# Side-chain swaps in a minibinder against a response regulator receiver domain

The target is a response regulator receiver domain-containing protein from Cytophagales.

Target sequence: MDPLKILLVEDDQDDVELMEDVLREKGVHFTLDVIKQGDKVISFLKMGKNFPNVILLDLNIPKLHGRDVLARLKADDDLRHIPVVILTTSSTPAEKEYCLKAGAHQFLTKPTTVDGFDSSIRTILAVATKPT

Starting binder sequence: QLTLDERIAQMSALFDEAFRKNAGDPAALREIFELRFEWRNVKAALKELIEGGNGTEAAKQEQIRKQRSVVARLRRLIQ

In silico complex, binder last:
Amino acid sequence: MDPLKILLVEDDQDDVELMEDVLREKGVHFTLDVIKQGDKVISFLKMGKNFPNVILLDLNIPKLHGRDVLARLKADDDLRHIPVVILTTSSTPAEKEYCLKAGAHQFLTKPTTVDGFDSSIRTILAVATKPT
Amino acid sequence: QLTLDERIAQMSALFDEAFRKNAGDPAALREIFELRFEWRNVKAALKELIEGGNGTEAAKQEQIRKQRSVVARLRRLIQ
């Protein structure tokens, strides 16, 4: 069984470690690639042999803001098929609407509770395991 | 007194060891995840109190007390 390939675009090491811990706790067979700067995402995907099953994208990342990363992903004929889940701290309804209109598959606010994280991870895994 | 960086390094080592000791135990892995969530909040509060320049000593000690609680729980998972 091939592992679920998850690309996490996140510059906060704490949030990276939380994601790793919850994926391990769920017993999922996965790989996790981490990119900490928005301007590295396209080149990373173009250099790889296999595309991720899901991109987890924080909006507030250095070098290129996550909404611009999203726009570039969805404008690229080779990359736009990859589901993108936004996972970010807090946002306005307008930013959520923009990201969904730009092609994000889901928009999740980073949870402030353990139970909220369980709900978010369930959504992420559902996106990662569904064929497109 | 430990610096913030020393506290971060201490906690990283404890979480790594707790995971290694408990990798086949879902209940322990759940507790480790919950403890990392608690530590993330403590670390953010300590960082704001120390680097923000408006932290009282009492506020810093409350966060250090919370870190000690997380340490004790991790050590029980390690033995």
């Amino acid at each position: 069984m091939d592992p679920l390939k998850i690309l996490l675009v996140e510059d906060d090491q704490d949030d990276v470690e939380l994601m790793e811990d919850v994926l391990r706790e769920k017993g999922v067979h996965f790989t996790l690639d981490v990119i900490k700067q928005g301007d590295k995402v396209i080149s990373f995907l173009k250099m790889g042999k296999n595309f991720p099953n899901v991109i987890l994208l924080d909006l507030n990342i250095p070098k290129l803001h996550g909404r611009d990363v999203l726009a570039r992903l969805k404008a690229d004929d080779d990359l736009r098929h990859i589901p993108v889940v936004i996972l970010t701290t807090s946002s306005t309804p307008a930013e959520k609407e923009y990201c969904l209109k730009a092609g994000a598959h889901q928009f999740l606010t980073k949870p402030t509770t353990v139970d909220g994280f369980d709900s978010s991870i369930r959504t992420i895994l559902a996106v990662a395991t569904k064929p497109t | 007194q430990l610096t913030l960086d020393e506290r971060i390094a201490q906690m990283s080592a404890l979480f790594d060891e707790a995971f290694r000791k408990n990798a086949g135990d879902p209940a322990a892995l759940r507790e480790i995840f919950e403890l990392r969530f608690e530590w993330r909040n403590v670390k953010a509060a300590l960082k704001e109190l120390i680097e923000g320049g408006n932290g009282t000593e009492a506020a810093k000690q409350e966060q250090i007390r919370k870190q000690r609680s997380v340490v004790a729980r991790l050590r029980r998972l390690i033995q």

Every structure here is a computer model, and every binding outcome is predicted from those models rather than measured.

## 1. Phe19Tyr

The swap Phe19Tyr, in the binder's first helix, is predicted to be tolerated, with no real gain or loss. Either ring rests against target Arg24, and the added hydroxyl finds no new partner. The starting design remains the template, the best design so far, from which each new candidate is made and against which it is judged.

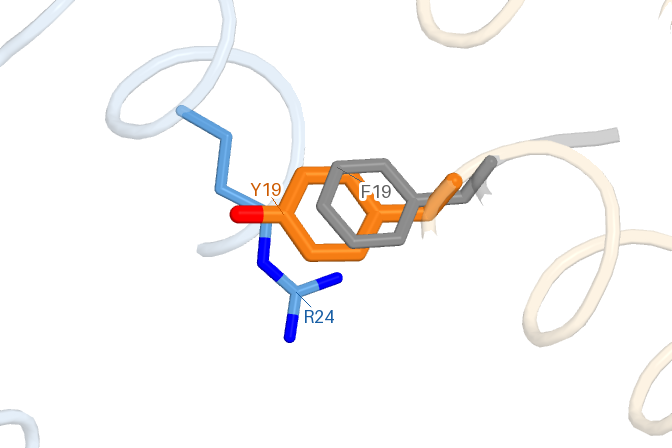
Phe19Tyr beside target Arg24, with the old side chain in gray, the new one in orange and the target's residues in blue. Only one of the repeated predictions is pictured each time, with dashes for its possible hydrogen bonds; some don't hold up in repeat predictions, and the text doesn't count them.

## 2. Phe37Leu

Phe37Leu, in the second helix, comes out far ahead in the prediction. Leucine keeps the ring's contacts with target Leu18, Thr112, Thr113 and Val114, and also reaches Phe117. Nearby, binder Arg36 gains a salt bridge to target Asp14, and binder Asn41 a hydrogen bond to the backbone of target Thr112. Binder Phe19 leaves target Arg24, while binder Arg30 parts from target Asp118 and the like-charged Lys26. The smaller side chain may let the helix seat more snugly. This candidate becomes the template.

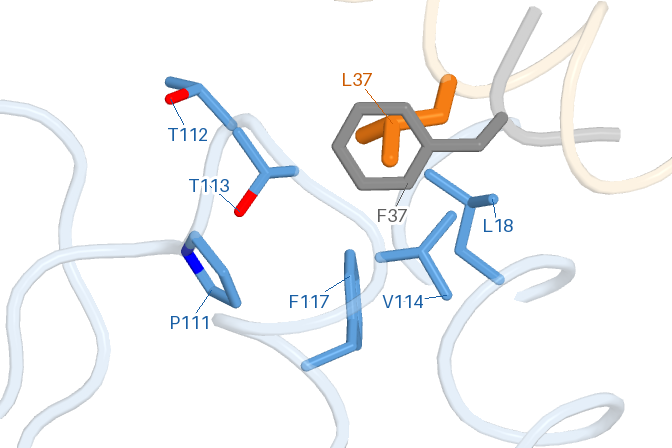
Phe37Leu among target Leu18, Thr112, Thr113, Val114 and Phe117.

## 3. Lys43Gln

Lys43Gln makes a much poorer predicted binder. Farther along the second helix, the lysine forms salt bridges with target Asp12 and Asp14, whereas neutral glutamine only grazes Asp14. Among other shifts, binder Arg36 and Trp39 also lose their bonds to that aspartate. The positive charge seems to support a whole polar network, and Lys43 stays.

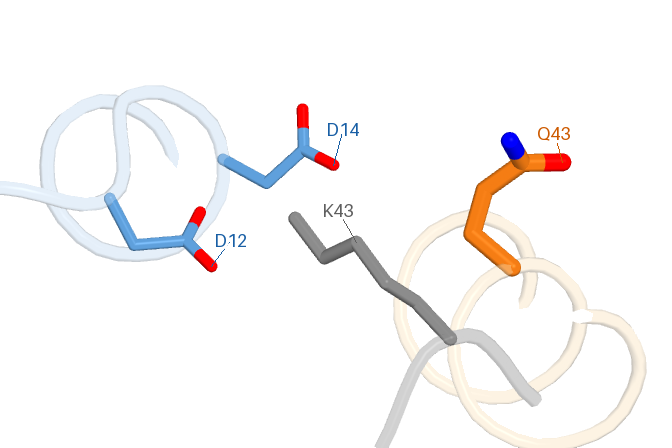
Lys43Gln next to target Asp12 and Asp14.

## 4. Phe15Leu

In the first helix, Phe15Leu is predicted to be advantageous. The phenylalanine has no consistent contact with the target, and the leucine only brushes target Asp14, so the contacts do not explain the gain. Leu15 joins Leu37 in the template.

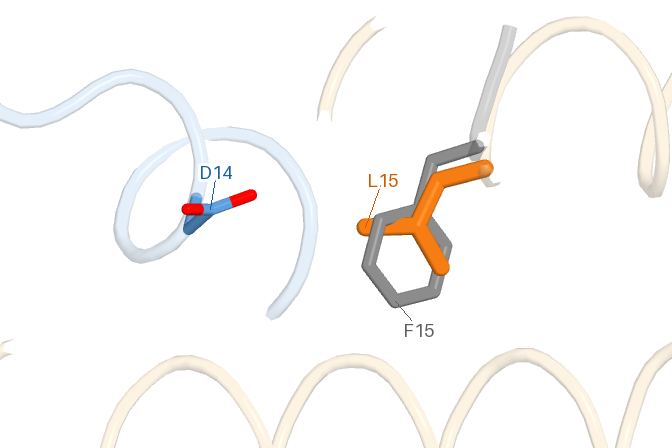
Phe15Leu near target Asp14.

## 5. Arg36His

With Arg36His, the candidate falls far behind in the prediction. This second-helix arginine lies along target Asp14, Glu17 and Leu18 and pairs its charge with Asp14. Histidine, shorter and mostly neutral, keeps only Leu18, and binder Leu37 and Arg40 lose some packing too. Reach and charge probably both matter on this acidic surface. The template keeps Arg36.

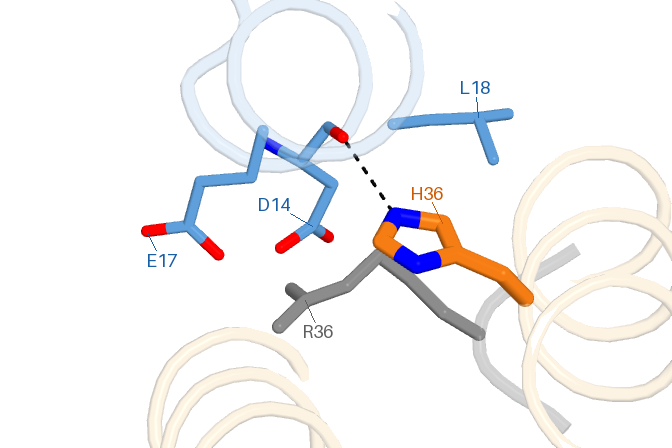
Arg36His against target Asp14, Glu17 and Leu18.

## 6. Arg30Gly

Arg30Gly leaves predicted binding about where it was. Removing this second-helix side chain eliminates a salt bridge to target Glu25, which suggests that the pair contributes little. Charged groups must shed water to meet, so a salt bridge is not always a net benefit. The template is unchanged.

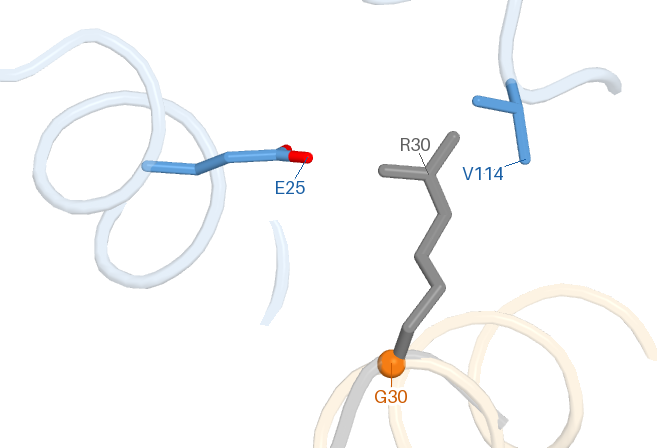
Arg30Gly with target Glu25 and Val114.

## 7. Leu37Met

The prediction puts Leu37Met behind the template. Methionine touches the same target residues as leucine (Leu18, Thr112, Thr113, Val114 and Phe117), but binder Phe33 loses its contact with target Phe117. Compact, branched leucine may fit this hydrophobic patch better than a longer, more flexible chain, and it is retained.

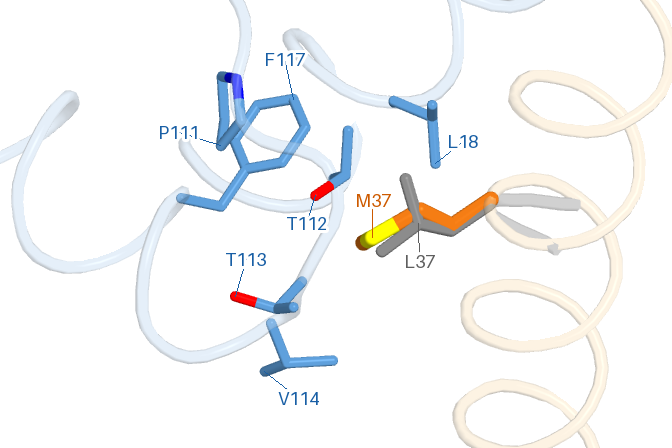
Leu37Met among target Leu18, Thr112, Thr113, Val114 and Phe117.

## 8. Phe19Lys

Phe19Lys yields a better predicted binder. In the template, binder Phe19 no longer has a lasting target contact. Lysine forms salt bridges with target Glu17 and Asp21, although binder Phe33 slips off target Val114. The gain plausibly comes from offering these acidic residues a positive charge, which neither phenylalanine nor tyrosine carries. The template now holds Phe15Leu + Phe19Lys + Phe37Leu.

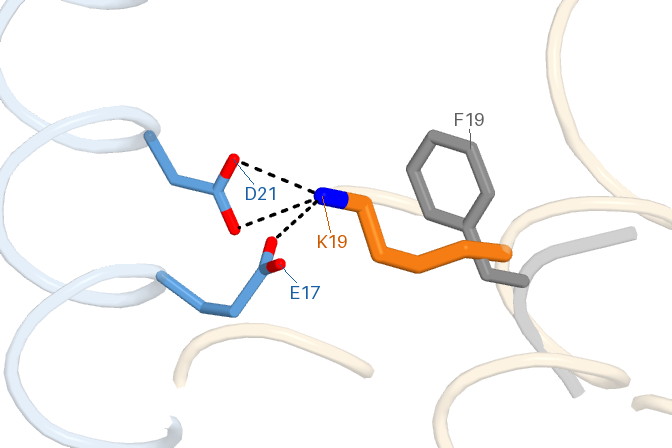
Phe19Lys facing target Glu17 and Asp21.

## 9. Arg40Leu

Arg40Leu, in the second helix, is predicted to be damaging. The arginine lies against target Asp15 and Leu18, forms a salt bridge with that aspartate, and donates a hydrogen bond to the backbone of target Pro111 in a neighboring loop. Leucine merely rests against target Asp15. Losing the polar bonds is the likely cost, and the swap is dropped.

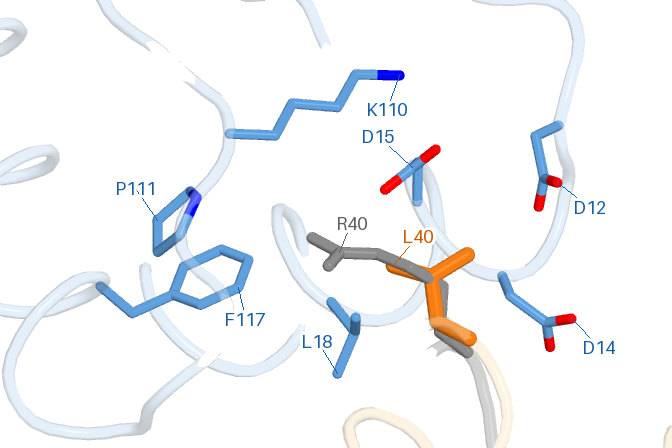
Arg40Leu with target residues including Asp15, Leu18 and Pro111.

## 10. Asn22Leu

The Asn22Leu candidate comes out roughly level with the template in the prediction. Neither side chain at this first-helix position engages the target, which fits the indifference to a change from polar to hydrophobic. The binder keeps Asn22.

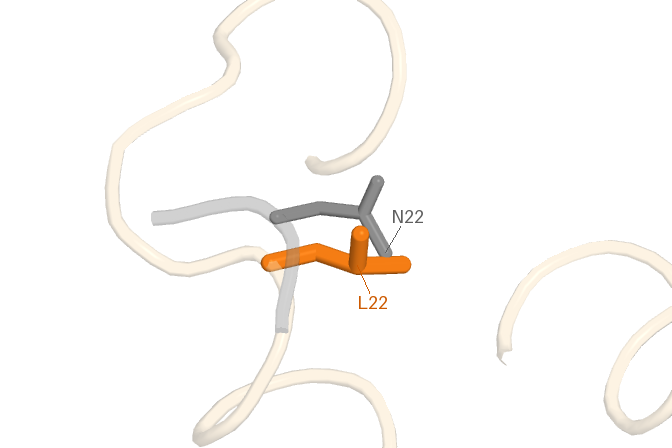
Asn22Leu, with no target residue close enough to be drawn.

## 11. Arg36Asn

Arg36Asn is predicted to be severely damaging. Like histidine, asparagine holds on to target Leu18 but gives up Glu17 and the salt bridge to Asp14. Binder Asp16 also ends up near target Glu17, placing two negative charges together. Both replacements point to a need for a long, positive side chain, so Arg36 remains.

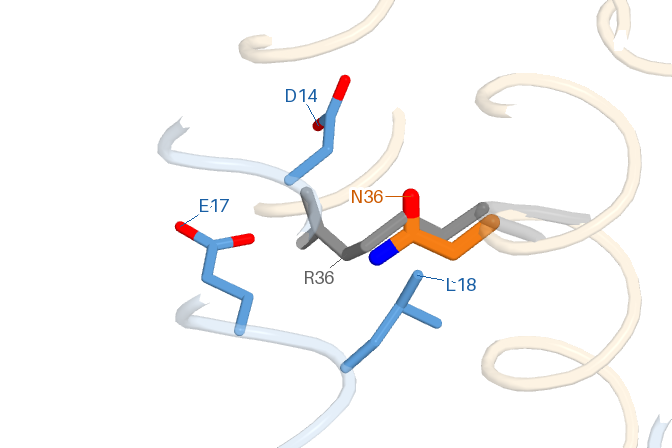
Arg36Asn against target Asp14, Glu17 and Leu18.

## 12. Arg40Lys

Arg40Lys gives a poorer predicted binder. Lysine preserves the salt bridge to target Asp15, yet loses the packing on target Leu18 and the hydrogen bond to the backbone of target Pro111. Charge alone appears insufficient: arginine's broad guanidinium group can serve several partners in a geometry that lysine cannot copy. The template stands.

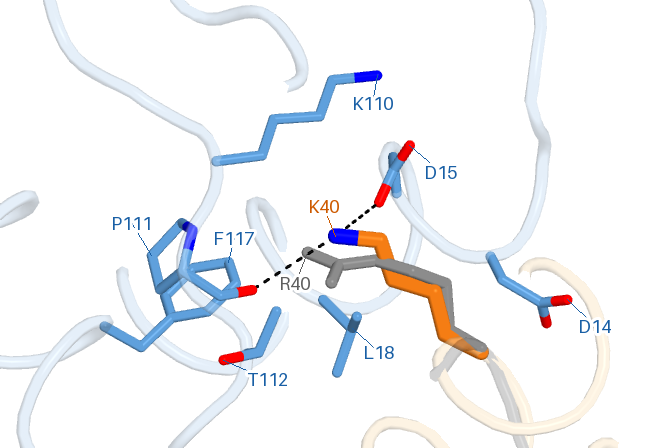
Arg40Lys with target residues including Asp15, Leu18 and Pro111.

## 13. Arg40His

Arg40His lands far behind the template in the prediction. Histidine still touches target Asp15 and Leu18 and hydrogen-bonds to the aspartate, but the salt bridge and the bond to target Pro111 are gone. All three replacements lose that backbone bond, suggesting that it matters, though the contacts do not show why histidine fares worst. Arg40 is kept.

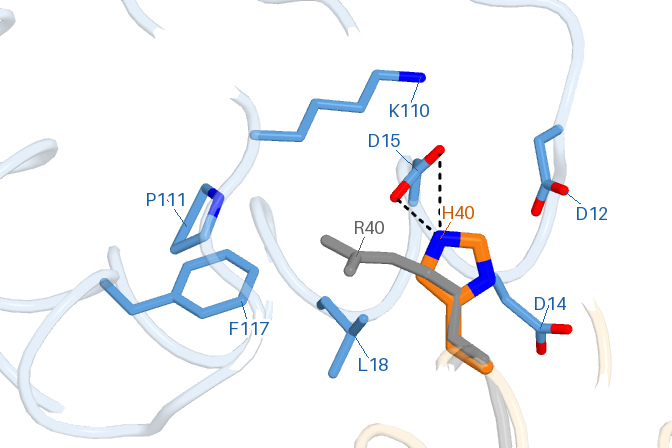
Arg40His with target residues including Asp15, Leu18 and Pro111.

## 14. Arg30His

Arg30His is predicted to be tolerated, without a clear benefit. In the current template the arginine only skims target Glu25. Histidine sits against that glutamate and hydrogen-bonds to it, while binder Phe33 loses touch with target Asp21. As with glycine, the position seems to have little influence, and the swap is not carried forward.

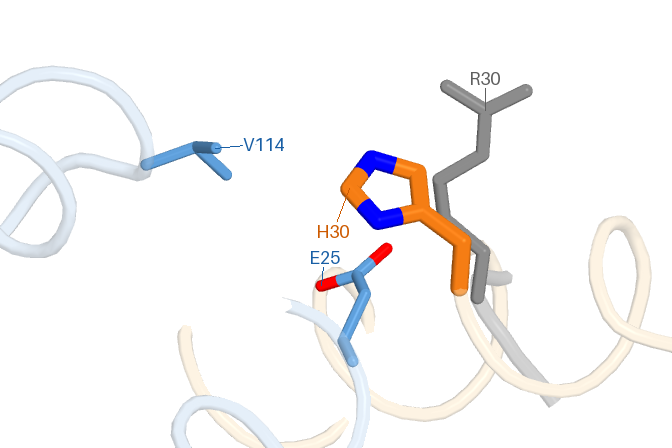
Arg30His with target Glu25 and Val114.

## 15. Trp39Arg

The second-helix swap Trp39Arg produces a far poorer predicted binder. Tryptophan donates a hydrogen bond to target Asp14. Arginine replaces it with a salt bridge and some packing, while binder Arg40 loses contact with target Leu18. These changes hardly account for so large a drop. One possibility is that another positive charge crowds binder Arg36 and Lys43, which already share that aspartate. Trp39 stays.

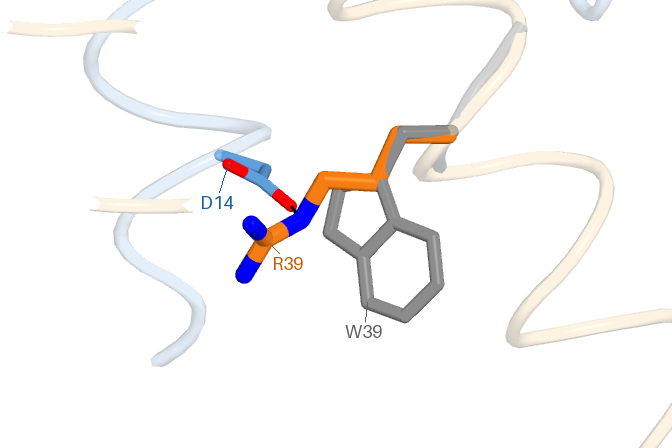
Trp39Arg beside target Asp14.

## 16. Leu37Gln

Leu37Gln is heavily damaging in the prediction. Glutamine still meets target Leu18, Thr112 and Thr113 but no longer reaches Val114 or Phe117, and binder Arg40 moves against the like-charged target Lys110. A polar amide is probably a poor match for this hydrophobic patch. Taken with phenylalanine and methionine, the result suggests that both shape and nonpolar character count. The template retains Leu37.

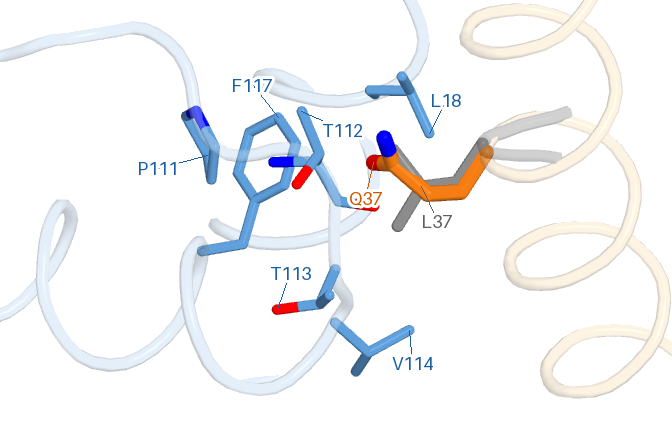
Leu37Gln among target Leu18, Thr112, Thr113, Val114 and Phe117.

## 17. Val42Ala

With Val42Ala, in the second helix, the candidate comes out behind in the prediction. Neither residue makes a consistent target contact, so the interface offers no explanation. Valine might support the binder's own packing, but that is conjecture. The swap is set aside.

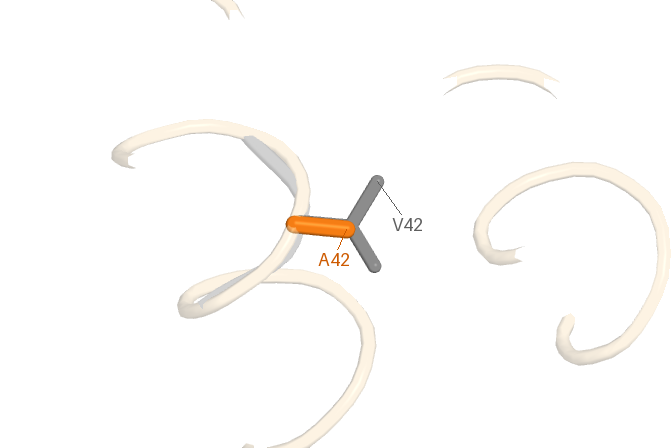
Val42Ala, with no target residue near enough to appear.

## 18. Phe33Trp

Phe33Trp makes little difference to predicted binding. From the second helix, either ring covers target Leu18, Val22 and Phe117. Tryptophan adds a hydrogen bond to the backbone of target Leu18 but loses contact with target Asp21, changes that may offset each other. The template keeps Phe33.

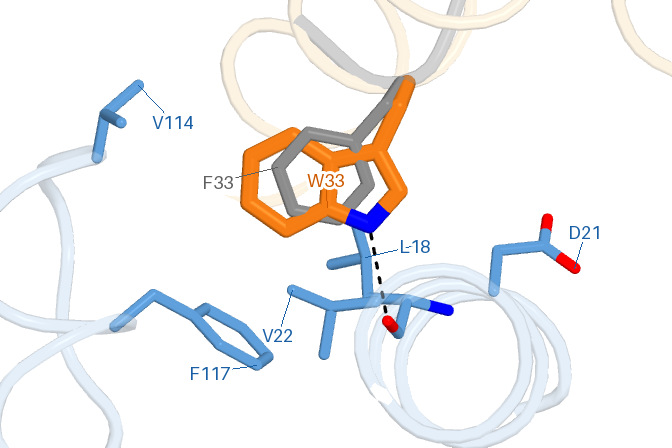
Phe33Trp among target Leu18, Asp21, Val22, Val114 and Phe117.

## The final design

The best candidate of the series carries Phe15Leu + Phe19Lys + Phe37Leu. It is a far better predicted binder than the starting design, and its interface is modeled with confidence.

Final binder sequence: QLTLDERIAQMSALLDEAKRKNAGDPAALREIFELRLEWRNVKAALKELIEGGNGTEAAKQEQIRKQRSVVARLRRLIQ

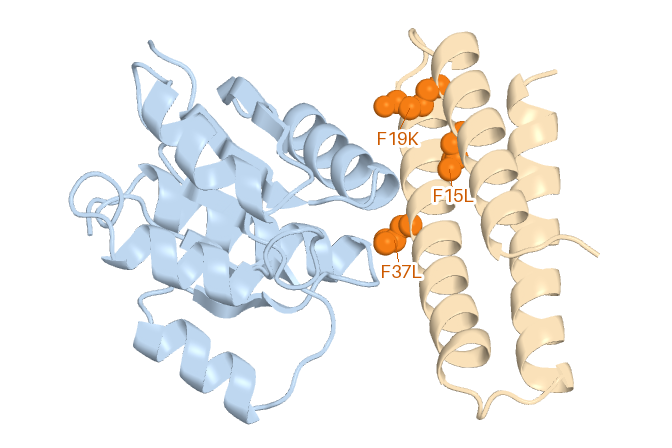
The whole final complex, with the target in pale blue, the binder in pale orange and the side chains of Phe15Leu + Phe19Lys + Phe37Leu as orange spheres.

## What this target wants from a binder

The predictions favor a helix that covers the target's hydrophobic patch around Leu18 and Phe117 while presenting positive charges to the acidic residues beside it. On the patch, leucine is the best residue tried at binder position 37, and either phenylalanine or tryptophan serves at 33.

For the acidic surface, they favor binder Arg36 against target Asp14, binder Arg40 linking target Asp15 and the Pro111 backbone, and binder Lys43 pairing with target Asp12 and Asp14. From the first helix, binder Lys19 adds target Glu17 and Asp21. Neutral hydrogen bonds complete the interface, from binder Trp39 to target Asp14 and from binder Asn41 to the backbone of target Thr112. Binder Leu15 and Val42 are also preferred, for reasons the contacts leave open, while positions 22 and 30 tolerate the swaps tried.

The changes to avoid, according to the predictions, are a bulky, flexible or polar residue at binder position 37, a shorter neutral one at 36 or 43, and replacement of Arg40, even by lysine. Extra positive charge also depends on placement: it is predicted to help at 19 and to do considerable harm at 39.